Reshaping an antibody Fv against a helical DUF721 domain, substitution by substitution

The target is a DUF721 domain-containing protein from Saprospiraceae, and the binder is an antibody Fv made of a VH and a VL chain. Every structure and every binding outcome described here was computed, not measured, so whether any of these designs really binds is unknown. Residues are numbered sequentially along each chain as shown.

Target sequence: MKRNNDQPISEVLKAFSEQTAFKDKLAMKKIETVWLQLYSSLVKDHTTKIYVKQNKVSIYINSSVLKKELLLNKNKILDQMNANLKEFVIEELEFR

Starting design: VH: EVQLVESGGGLVQPGGSLRLSCAASGFTISDYRMDWVRQAPGKGLEWVADVIIFLSMTIYNQRFKGRFTLSVDRSKNTLYLQMNSLRAEDTAVYYCARPGDGRPFIEYWGQGTLVTVSS VL: DIQMTQSPSSLSASVGDRVTITCKASQDIDDSLAWYQQKPGKAPKLLIYSADSLQTGVPSRFSGSGSGTDFTLTISSLQPEDFATYYCQQYLGRPLTFGQGTKVEIK

Folding the sequences together gives this model.
Amino acid sequence: MKRNNDQPISEVLKAFSEQTAFKDKLAMKKIETVWLQLYSSLVKDHTTKIYVKQNKVSIYINSSVLKKELLLNKNKILDQMNANLKEFVIEELEFR
Amino acid sequence: EVQLVESGGGLVQPGGSLRLSCAASGFTISDYRMDWVRQAPGKGLEWVADVIIFLSMTIYNQRFKGRFTLSVDRSKNTLYLQMNSLRAEDTAVYYCARPGDGRPFIEYWGQGTLVTVSS
Amino acid sequence: DIQMTQSPSSLSASVGDRVTITCKASQDIDDSLAWYQQKPGKAPKLLIYSADSLQTGVPSRFSGSGSGTDFTLTISSLQPEDFATYYCQQYLGRPLTFGQGTKVEIK
């Protein structure tokens, strides 16, 4: 049986950090899928990075024209993405 | 109630042009993605194009090589499909379609309008 | 482009039969698959989305399964109103593509 009092404090913190990072990577994959389903390959061609930390999602866009359109519609996009994410909720969405 | 009503189909000669209309009611099209899907007589379904109206983004099936153009009249809540350089193989029923709220897949379809390209 | 291949292209069945239609994607589409029913002279009707989720108002005798590349639509007990053509459709990417259809006929 594993004894918790034998673990260094740093190992407990590292294990928690690694579980959180893994969960963020799984969410990122689902978010990318929903992004493609909703907004097509044209939007995909300009998306350079999707970053997820807990409930904050940052989508990096390499077209200033497209970024402006996305920013104008951010709340609608947030609602549409959340409607298609079963076990994850985006609380904050950014376009960088 | 969501309704989509296509019109503008008819007989046209090869090389001709035709503009299809899709009048929408029960929702504001500028808030949605709208699609055109066609079906040749006795054949399967083929996606033509869509537009995400609130992003001003249009994607075409490359099979149509720029012969087809979507446009939107927000004041009439109407989507158009301009078809140019028509060929016999463009003979089909053309459906206007829309996804469900917040969904990436088509849920609502119009009744279709028949385009016949023949000499 | 993602190609969708349905099997069989047609089948004959009797009321009460269990009917199975398969759909194969040319690449992994996860669960980004819908099934449509179309009766002659009518527009298609959505039955299943996300591979296995039943659309509101669709009878529970319809079910979908699969993920990745191999998908199945099942009608557990065929009813007279189920004689129609069925299409799968992937919605992972553009162009959106349909299977060629499966016609279900009365035996």

The starting design sits on a largely helical patch of the target. One stretch runs from T33 to V43, and the other runs from E69 to K86. VH supplies most of the contacts. In CDR-H2, I52 and L55 rest against target Y39, with L55 also reaching E69, L70 and N73. F54 covers N73, K76 and Q80, and its backbone hydrogen-bonds to N73. M57 and I59 lie over L42 and its neighbors. In CDR-H1, D31 forms a salt bridge with K76. In CDR-H3, P104 touches Q37 and L38, while the backbone of G102 hydrogen-bonds to N84. VL covers the edge around Q37 and S40 through S32, Y91 and R94. This design is the first baseline.

The first variant changes G to L at position 102 of VH, in CDR-H3, and it is a better predicted binder than the baseline. The glycine has no side chain and meets the target only through its backbone hydrogen bond to N84. The leucine keeps that bond and adds contacts with D79, Q80 and A83. The likely reason is that a greasy side chain now covers a surface that glycine left bare. Elsewhere, VL D31 gains salt bridges with K30 and K86, while VL R94 loses its contact with S40. L102 is carried forward in the new baseline.

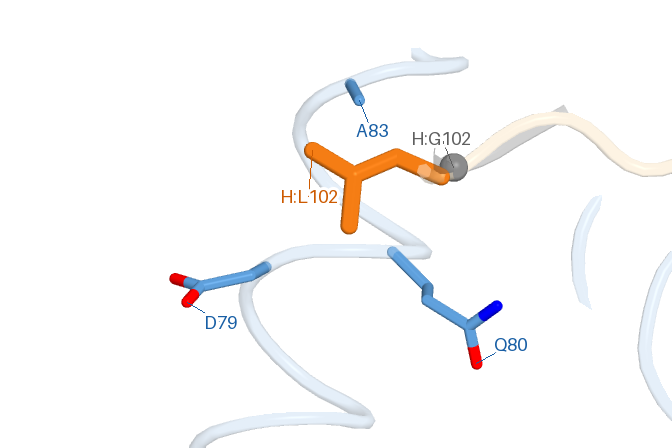
Close-up of G to L at position 102 of VH, with the old side chain in gray, the new one in orange and target residues D79, Q80 and A83 in blue. The close-ups each come from a single predicted structure, whose polar contacts are dashed; a bond that most other predictions lack is treated as absent in the text.

The next variant combines three VH substitutions: S to A at position 30, L to Q at position 55, and L to F at position 102. Together they are predicted to be strongly deleterious, so the baseline stays. F102 keeps every contact that L102 had, including the backbone bond to N84. S30 was only near K76, and A30 makes no lasting contact. The clearest loss is at position 55, where leucine touched Y39, E69 and L70 and glutamine holds on to nothing. A polar side chain is probably a poor replacement there, although this variant cannot separate the three effects.

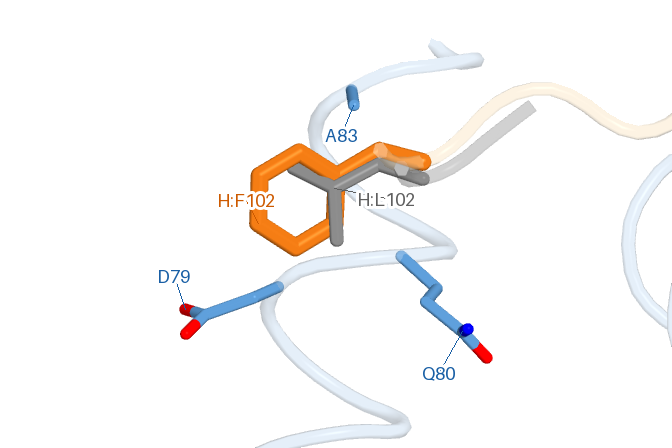
Close-up of L to F at position 102 of VH, beside target residues D79, Q80 and A83.

In VL, L to H at position 92, in CDR-L3, is a far poorer predicted binder, and the baseline is unchanged. The leucine lies against target L36, one hydrophobic side chain on another. The model cannot place the histidine reliably, so its contacts are unknown. A plausible reading is that a more polar ring suits this greasy spot badly.

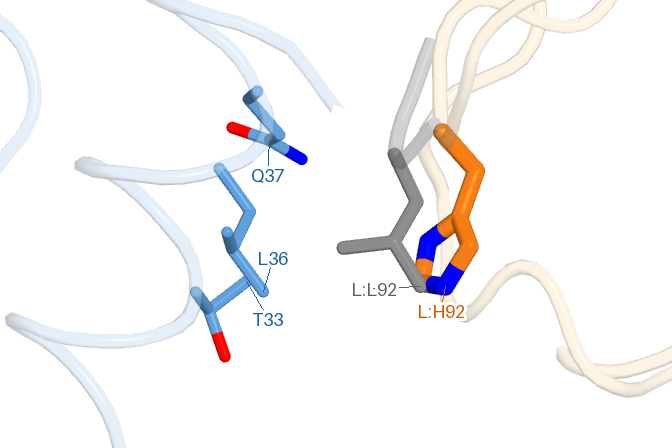
Close-up of L to H at position 92 of VL, near target residues T33, L36 and Q37.

The same VL position is then changed from L to K, which is also predicted to be strongly deleterious, and the baseline stays. Again the contact with L36 is the one at stake, and again the new side chain has no dependable placement. Lysine carries a positive charge, which probably gains little beside a leucine.

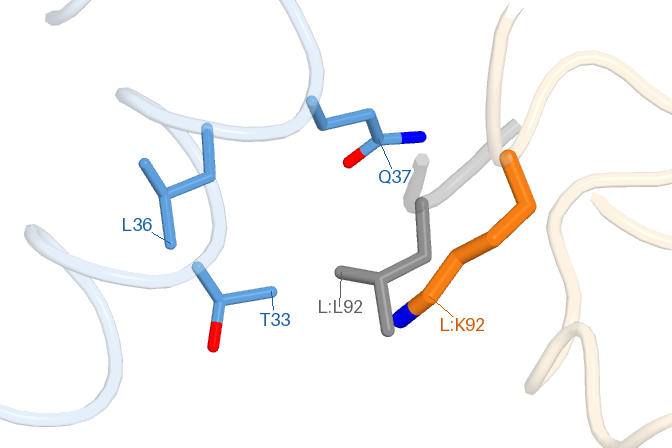
Close-up of L to K at position 92 of VL, near target residues T33, L36 and Q37.

S to I at position 50 of VL, in CDR-L2, is a poorer predicted binder, and it is not kept. The serine sits close to target K86 without much contact, and the isoleucine does rest against that lysine. VL R94 also gains contacts with Q37 and S40, while VH I59 loses S41. On contacts alone this might look like an improvement, so they don't explain the result.

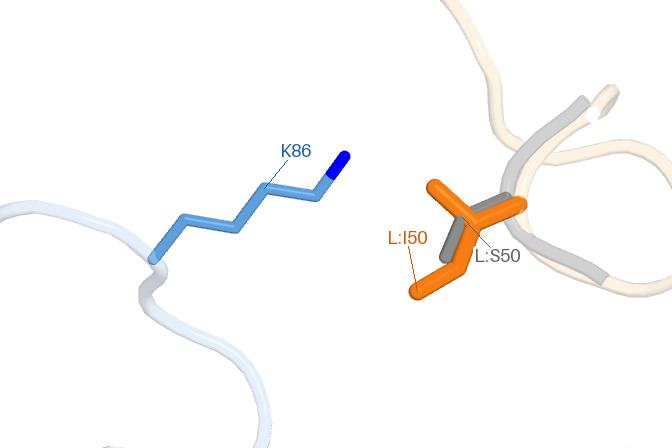
Close-up of S to I at position 50 of VL, beside target residue K86.

In CDR-H2, I to T at position 52 of VH is predicted to be strongly deleterious, leaving the baseline as it was. The isoleucine rests against target Y39. The threonine gives that up and comes only slightly near L38, and VL D31 also loses its salt bridge with K30. The smaller, more polar side chain probably can't replace the hydrophobic contact with the tyrosine.

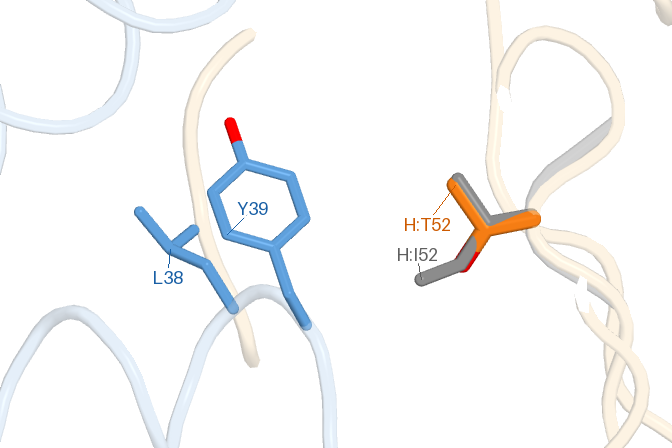
Close-up of I to T at position 52 of VH, with target residues L38 and Y39.

Another variant pairs two VH substitutions, M to E at position 57 and L to F at position 102, and it is a far poorer predicted binder. The baseline keeps M57, which touches S41 and L42, and L102, which touches D79, Q80 and A83. In the variant neither new side chain can be placed with confidence. A negative charge is probably unwelcome next to L42, but the pairing leaves the share of each substitution open.

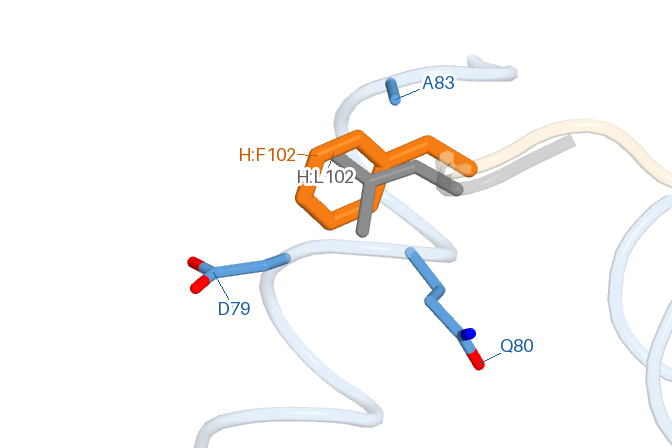
Close-up of L to F at position 102 of VH, beside target residues D79, Q80 and A83.

Three VH substitutions come next: R to Q at position 33, F to W at position 54, and M to I at position 57. Together they are predicted to be beneficial, and all three enter the new baseline. The most visible change is at position 54. Phenylalanine touched N73 and K76, and tryptophan touches those two plus Y39 and I77, though the backbone bond to N73 is lost. I57 keeps the contact with L42 but not the one with S41, and position 33 stays at the margin of the interface. The salt bridge from VH D31 to K76 also disappears. The larger aromatic surface of tryptophan may be what helps, but no variant tests it alone.

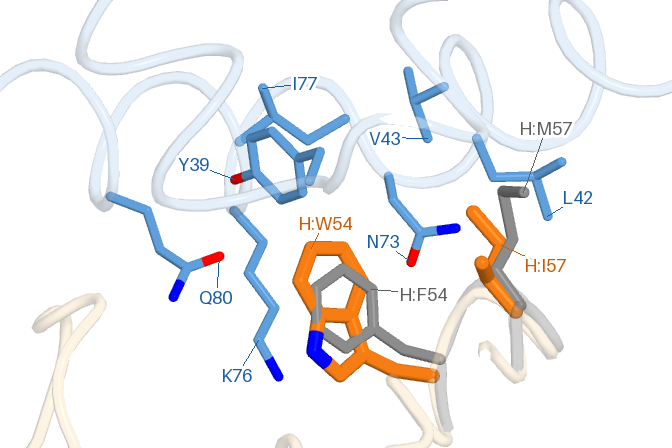
Close-up of F to W at position 54 and M to I at position 57 of VH, with target residues Y39, L42, V43, N73, K76, I77 and Q80.

D to E at position 31 of VL, in CDR-L1, is predicted to be roughly neutral, so the baseline stands. The aspartate forms a salt bridge with target K30, while the glutamate loses it and merely lies near K86. Both side chains carry the same negative charge in a lysine-rich area, which may be why the exchange costs so little.

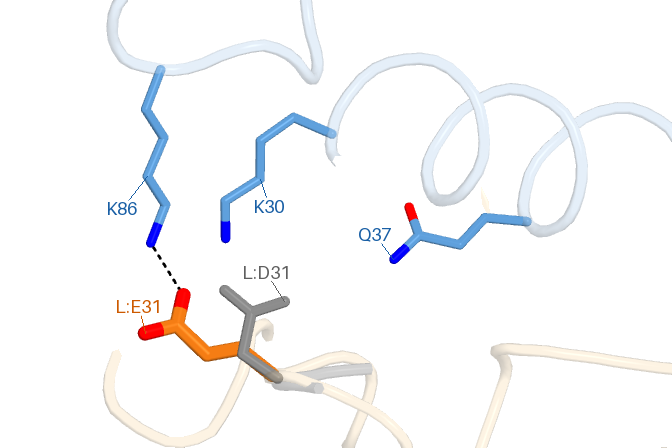
Close-up of D to E at position 31 of VL, with target residues K30, Q37 and K86.

The matching position in VH, also numbered 31 but in CDR-H1, gets the same substitution, D to E, and this too makes almost no predicted difference. The baseline is kept. Before and after, the contact is a hydrogen bond from the residue's backbone to target K76. Since the backbone makes the bond and the charge is unchanged, a small effect is unsurprising.

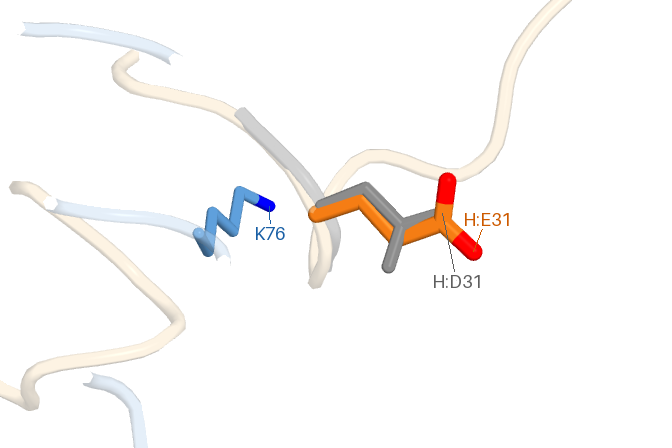
Close-up of D to E at position 31 of VH, beside target residue K76.

Two CDR-L3 substitutions in VL, L to N at position 92 and R to Y at position 94, together make a far poorer predicted binder, and neither is carried forward. In the baseline L92 rests against T33 and L36, and R94 against S40. The model places neither replacement reliably. Asparagine is polar, as were the other replacements tried at position 92, and probably suits L36 no better. What the tyrosine contributes can't be told apart.

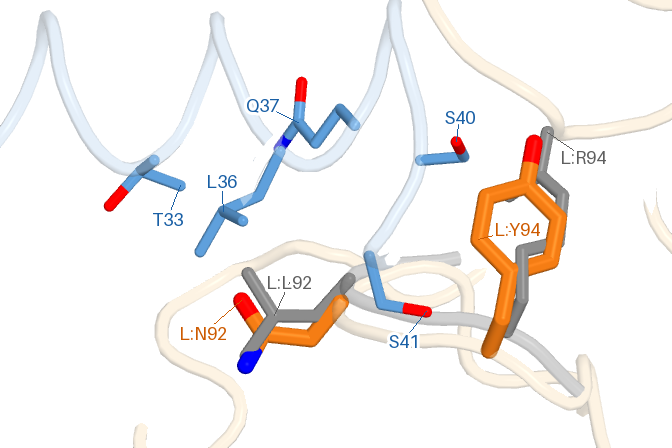
Close-up of L to N at position 92 and R to Y at position 94 of VL, laid onto the earlier design's pose near target residues T33, L36, Q37, S40 and S41.

One substitution in each chain makes up the next variant: T to E at position 58 of VH and G to I at position 93 of VL. The pair is predicted to be beneficial, and both join the baseline. Position 58 stays near L42 with little contact either way. At position 93, glycine had no lasting contact, while isoleucine rests against L36. Around them, the backbones of VH W54 and VL Y91 gain hydrogen bonds to N73 and Q37, though VH P104 loses L38 and VL D31 loses K30. The new hydrophobic contact at L36 is the likeliest source of the gain, but the two substitutions were not separated.

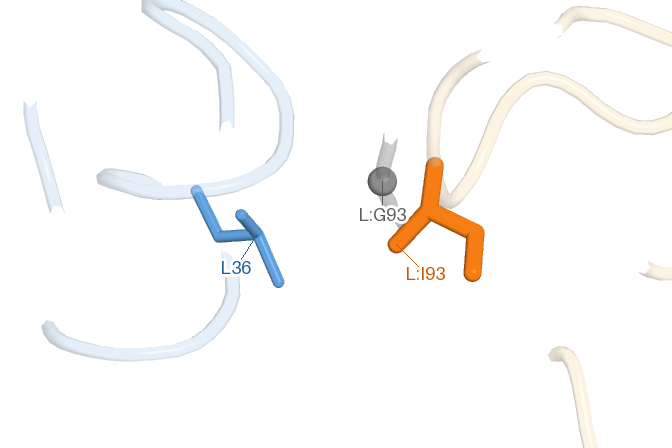
Close-up of G to I at position 93 of VL, beside target residue L36.

A further three-part variant has D to Y at position 31 and P to Y at position 104 in VH, with Y to L at position 91 in VL. It is a poorer predicted binder, so the baseline holds. Y104 makes more contacts than the proline did, with a hydrogen bond to Q37 and new contacts with L38 and N84. Y31 keeps the backbone bond to K76. Against that, L91 loses its backbone bond to Q37, and VL I93 comes away from L36. The losses on the VL side may outweigh what Y104 adds, though the three parts can't be judged separately.

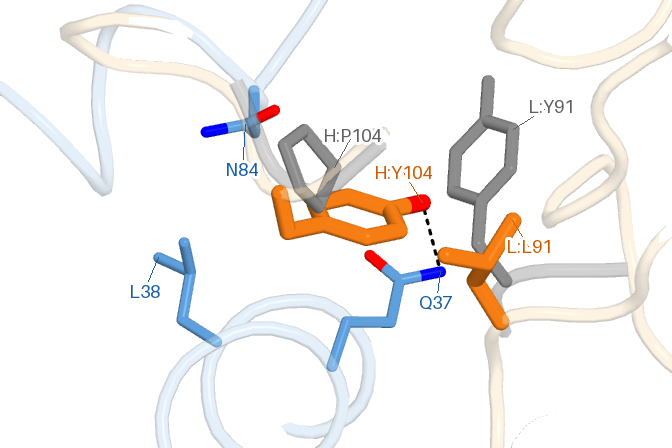
Close-up of P to Y at position 104 of VH and Y to L at position 91 of VL, with target residues Q37, L38 and N84.

Both substitutions in the next variant are in VL: D to V at position 31 and Y to W at position 91. Together they are predicted to be deleterious, and the baseline is unchanged. D31 forms a salt bridge with K86, and valine, which has no charge, only lies near that lysine. W91 touches Q37 with its side chain but loses the backbone hydrogen bond that Y91 made. Losing the negative charge beside a lysine is one plausible cost, mixed here with the change at position 91.

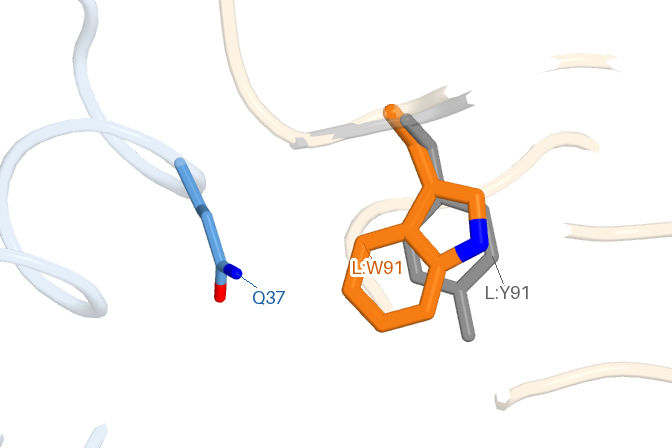
Close-up of Y to W at position 91 of VL, beside target residue Q37.

L to S at position 55 of VH, tried alone, is predicted to be strongly deleterious and is not kept. The leucine rests against Y39 and N73, and the serine has no lasting contact with the target. The backbone bonds from D31 to K76 and from W54 to N73 go as well. A small polar side chain probably can't supply the hydrophobic contact this position provides.

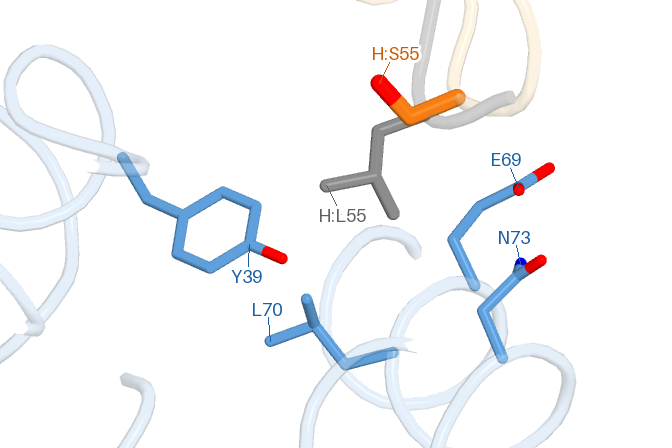
Close-up of L to S at position 55 of VH, with target residues Y39, E69, L70 and N73.

I to F at position 52 of VH makes a far poorer predicted binder, and the baseline remains. Unlike threonine, phenylalanine keeps the contact with Y39, and it adds L38. Yet VL I93 loses L36, and the backbone of VL Y91 loses its bond to Q37. The bulkier ring may disturb the fit around it, since its own contacts don't account for so large a drop.

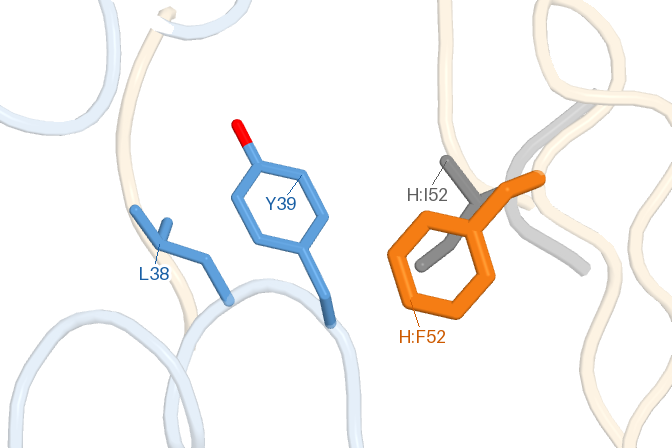
Close-up of I to F at position 52 of VH, with target residues L38 and Y39.

P to Y at position 104 of VH returns, now with S to Q at position 32 of VL, and the combination is predicted to be strongly deleterious. The baseline stays. Y104 again gains a hydrogen bond to Q37 and contacts with L38 and N84, and Q32 keeps the hydrogen bond to Q37 that S32 made. The one listed loss is VL I93's contact with L36, as happened when Y104 was tried before. That loss hardly seems enough to explain the size of the drop, and the two substitutions can't be separated.

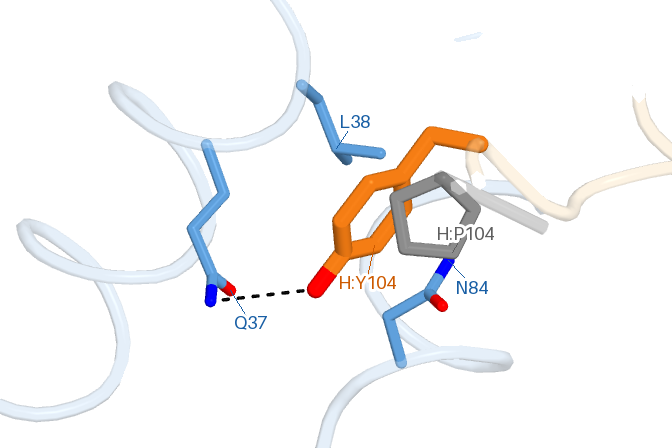
Close-up of P to Y at position 104 of VH, with target residues Q37, L38 and N84.

The best design overall is therefore the baseline that gained E58 in VH and I93 in VL. Compared with the start, it carries R33Q, F54W, M57I, T58E and G102L in VH, and G93I in VL. It is a far better predicted binder than the starting design, and the model is confident about how its interface sits.

Final design: VH: EVQLVESGGGLVQPGGSLRLSCAASGFTISDYQMDWVRQAPGKGLEWVADVIIWLSIEIYNQRFKGRFTLSVDRSKNTLYLQMNSLRAEDTAVYYCARPGDLRPFIEYWGQGTLVTVSS VL: DIQMTQSPSSLSASVGDRVTITCKASQDIDDSLAWYQQKPGKAPKLLIYSADSLQTGVPSRFSGSGSGTDFTLTISSLQPEDFATYYCQQYLIRPLTFGQGTKVEIK

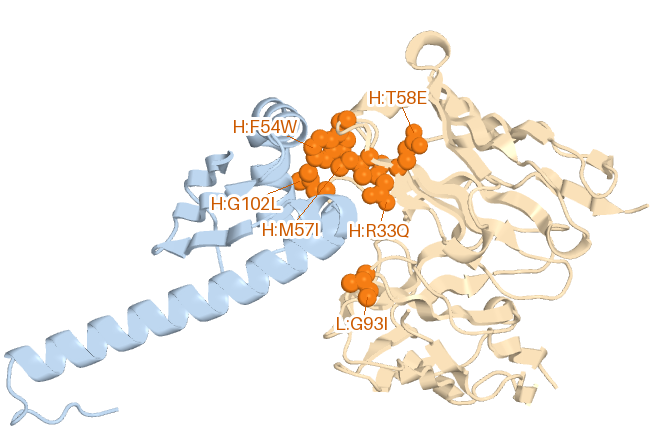
The whole final complex, with the target in pale blue, the binder in pale orange and the side chains that differ from the start as orange spheres.

The predictions favor a binder that meets this target with a hydrophobic center and keeps its charges for the lysines at the edge. In VH, position 52 wants isoleucine against Y39, since both a smaller, more polar side chain and a bulky aromatic one fare far worse. Position 55 wants leucine against Y39 and N73. Serine alone is strongly unfavorable there, and glutamine appears only in a variant that fails as a group. Position 102 favors leucine over glycine, covering D79, Q80 and A83. Phenylalanine there appears only in poor combinations, so its own effect is unsettled. Tryptophan at 54 and isoleucine at 57 belong to a favorable group, but their separate worth is untested.

In VL, position 92 should stay leucine beside L36, as histidine and lysine each fare far worse alone and asparagine does so in a pair. Isoleucine at 93 probably helps on the same leucine. Aspartate and glutamate are about equal at position 31 of either chain, so a negative charge near K86 or K76 is a reasonable default. The uncharged replacements there were tried only in poorer combinations. Serine is preferred to isoleucine at position 50. Around Q37, the safest course is to keep VH P104 and VL S32 and Y91, because every variant that changes them is a poorer predicted binder, though always in company. Above all, avoid polar side chains against Y39 and L36, and don't assume that a larger side chain with more contacts will be the better predicted binder.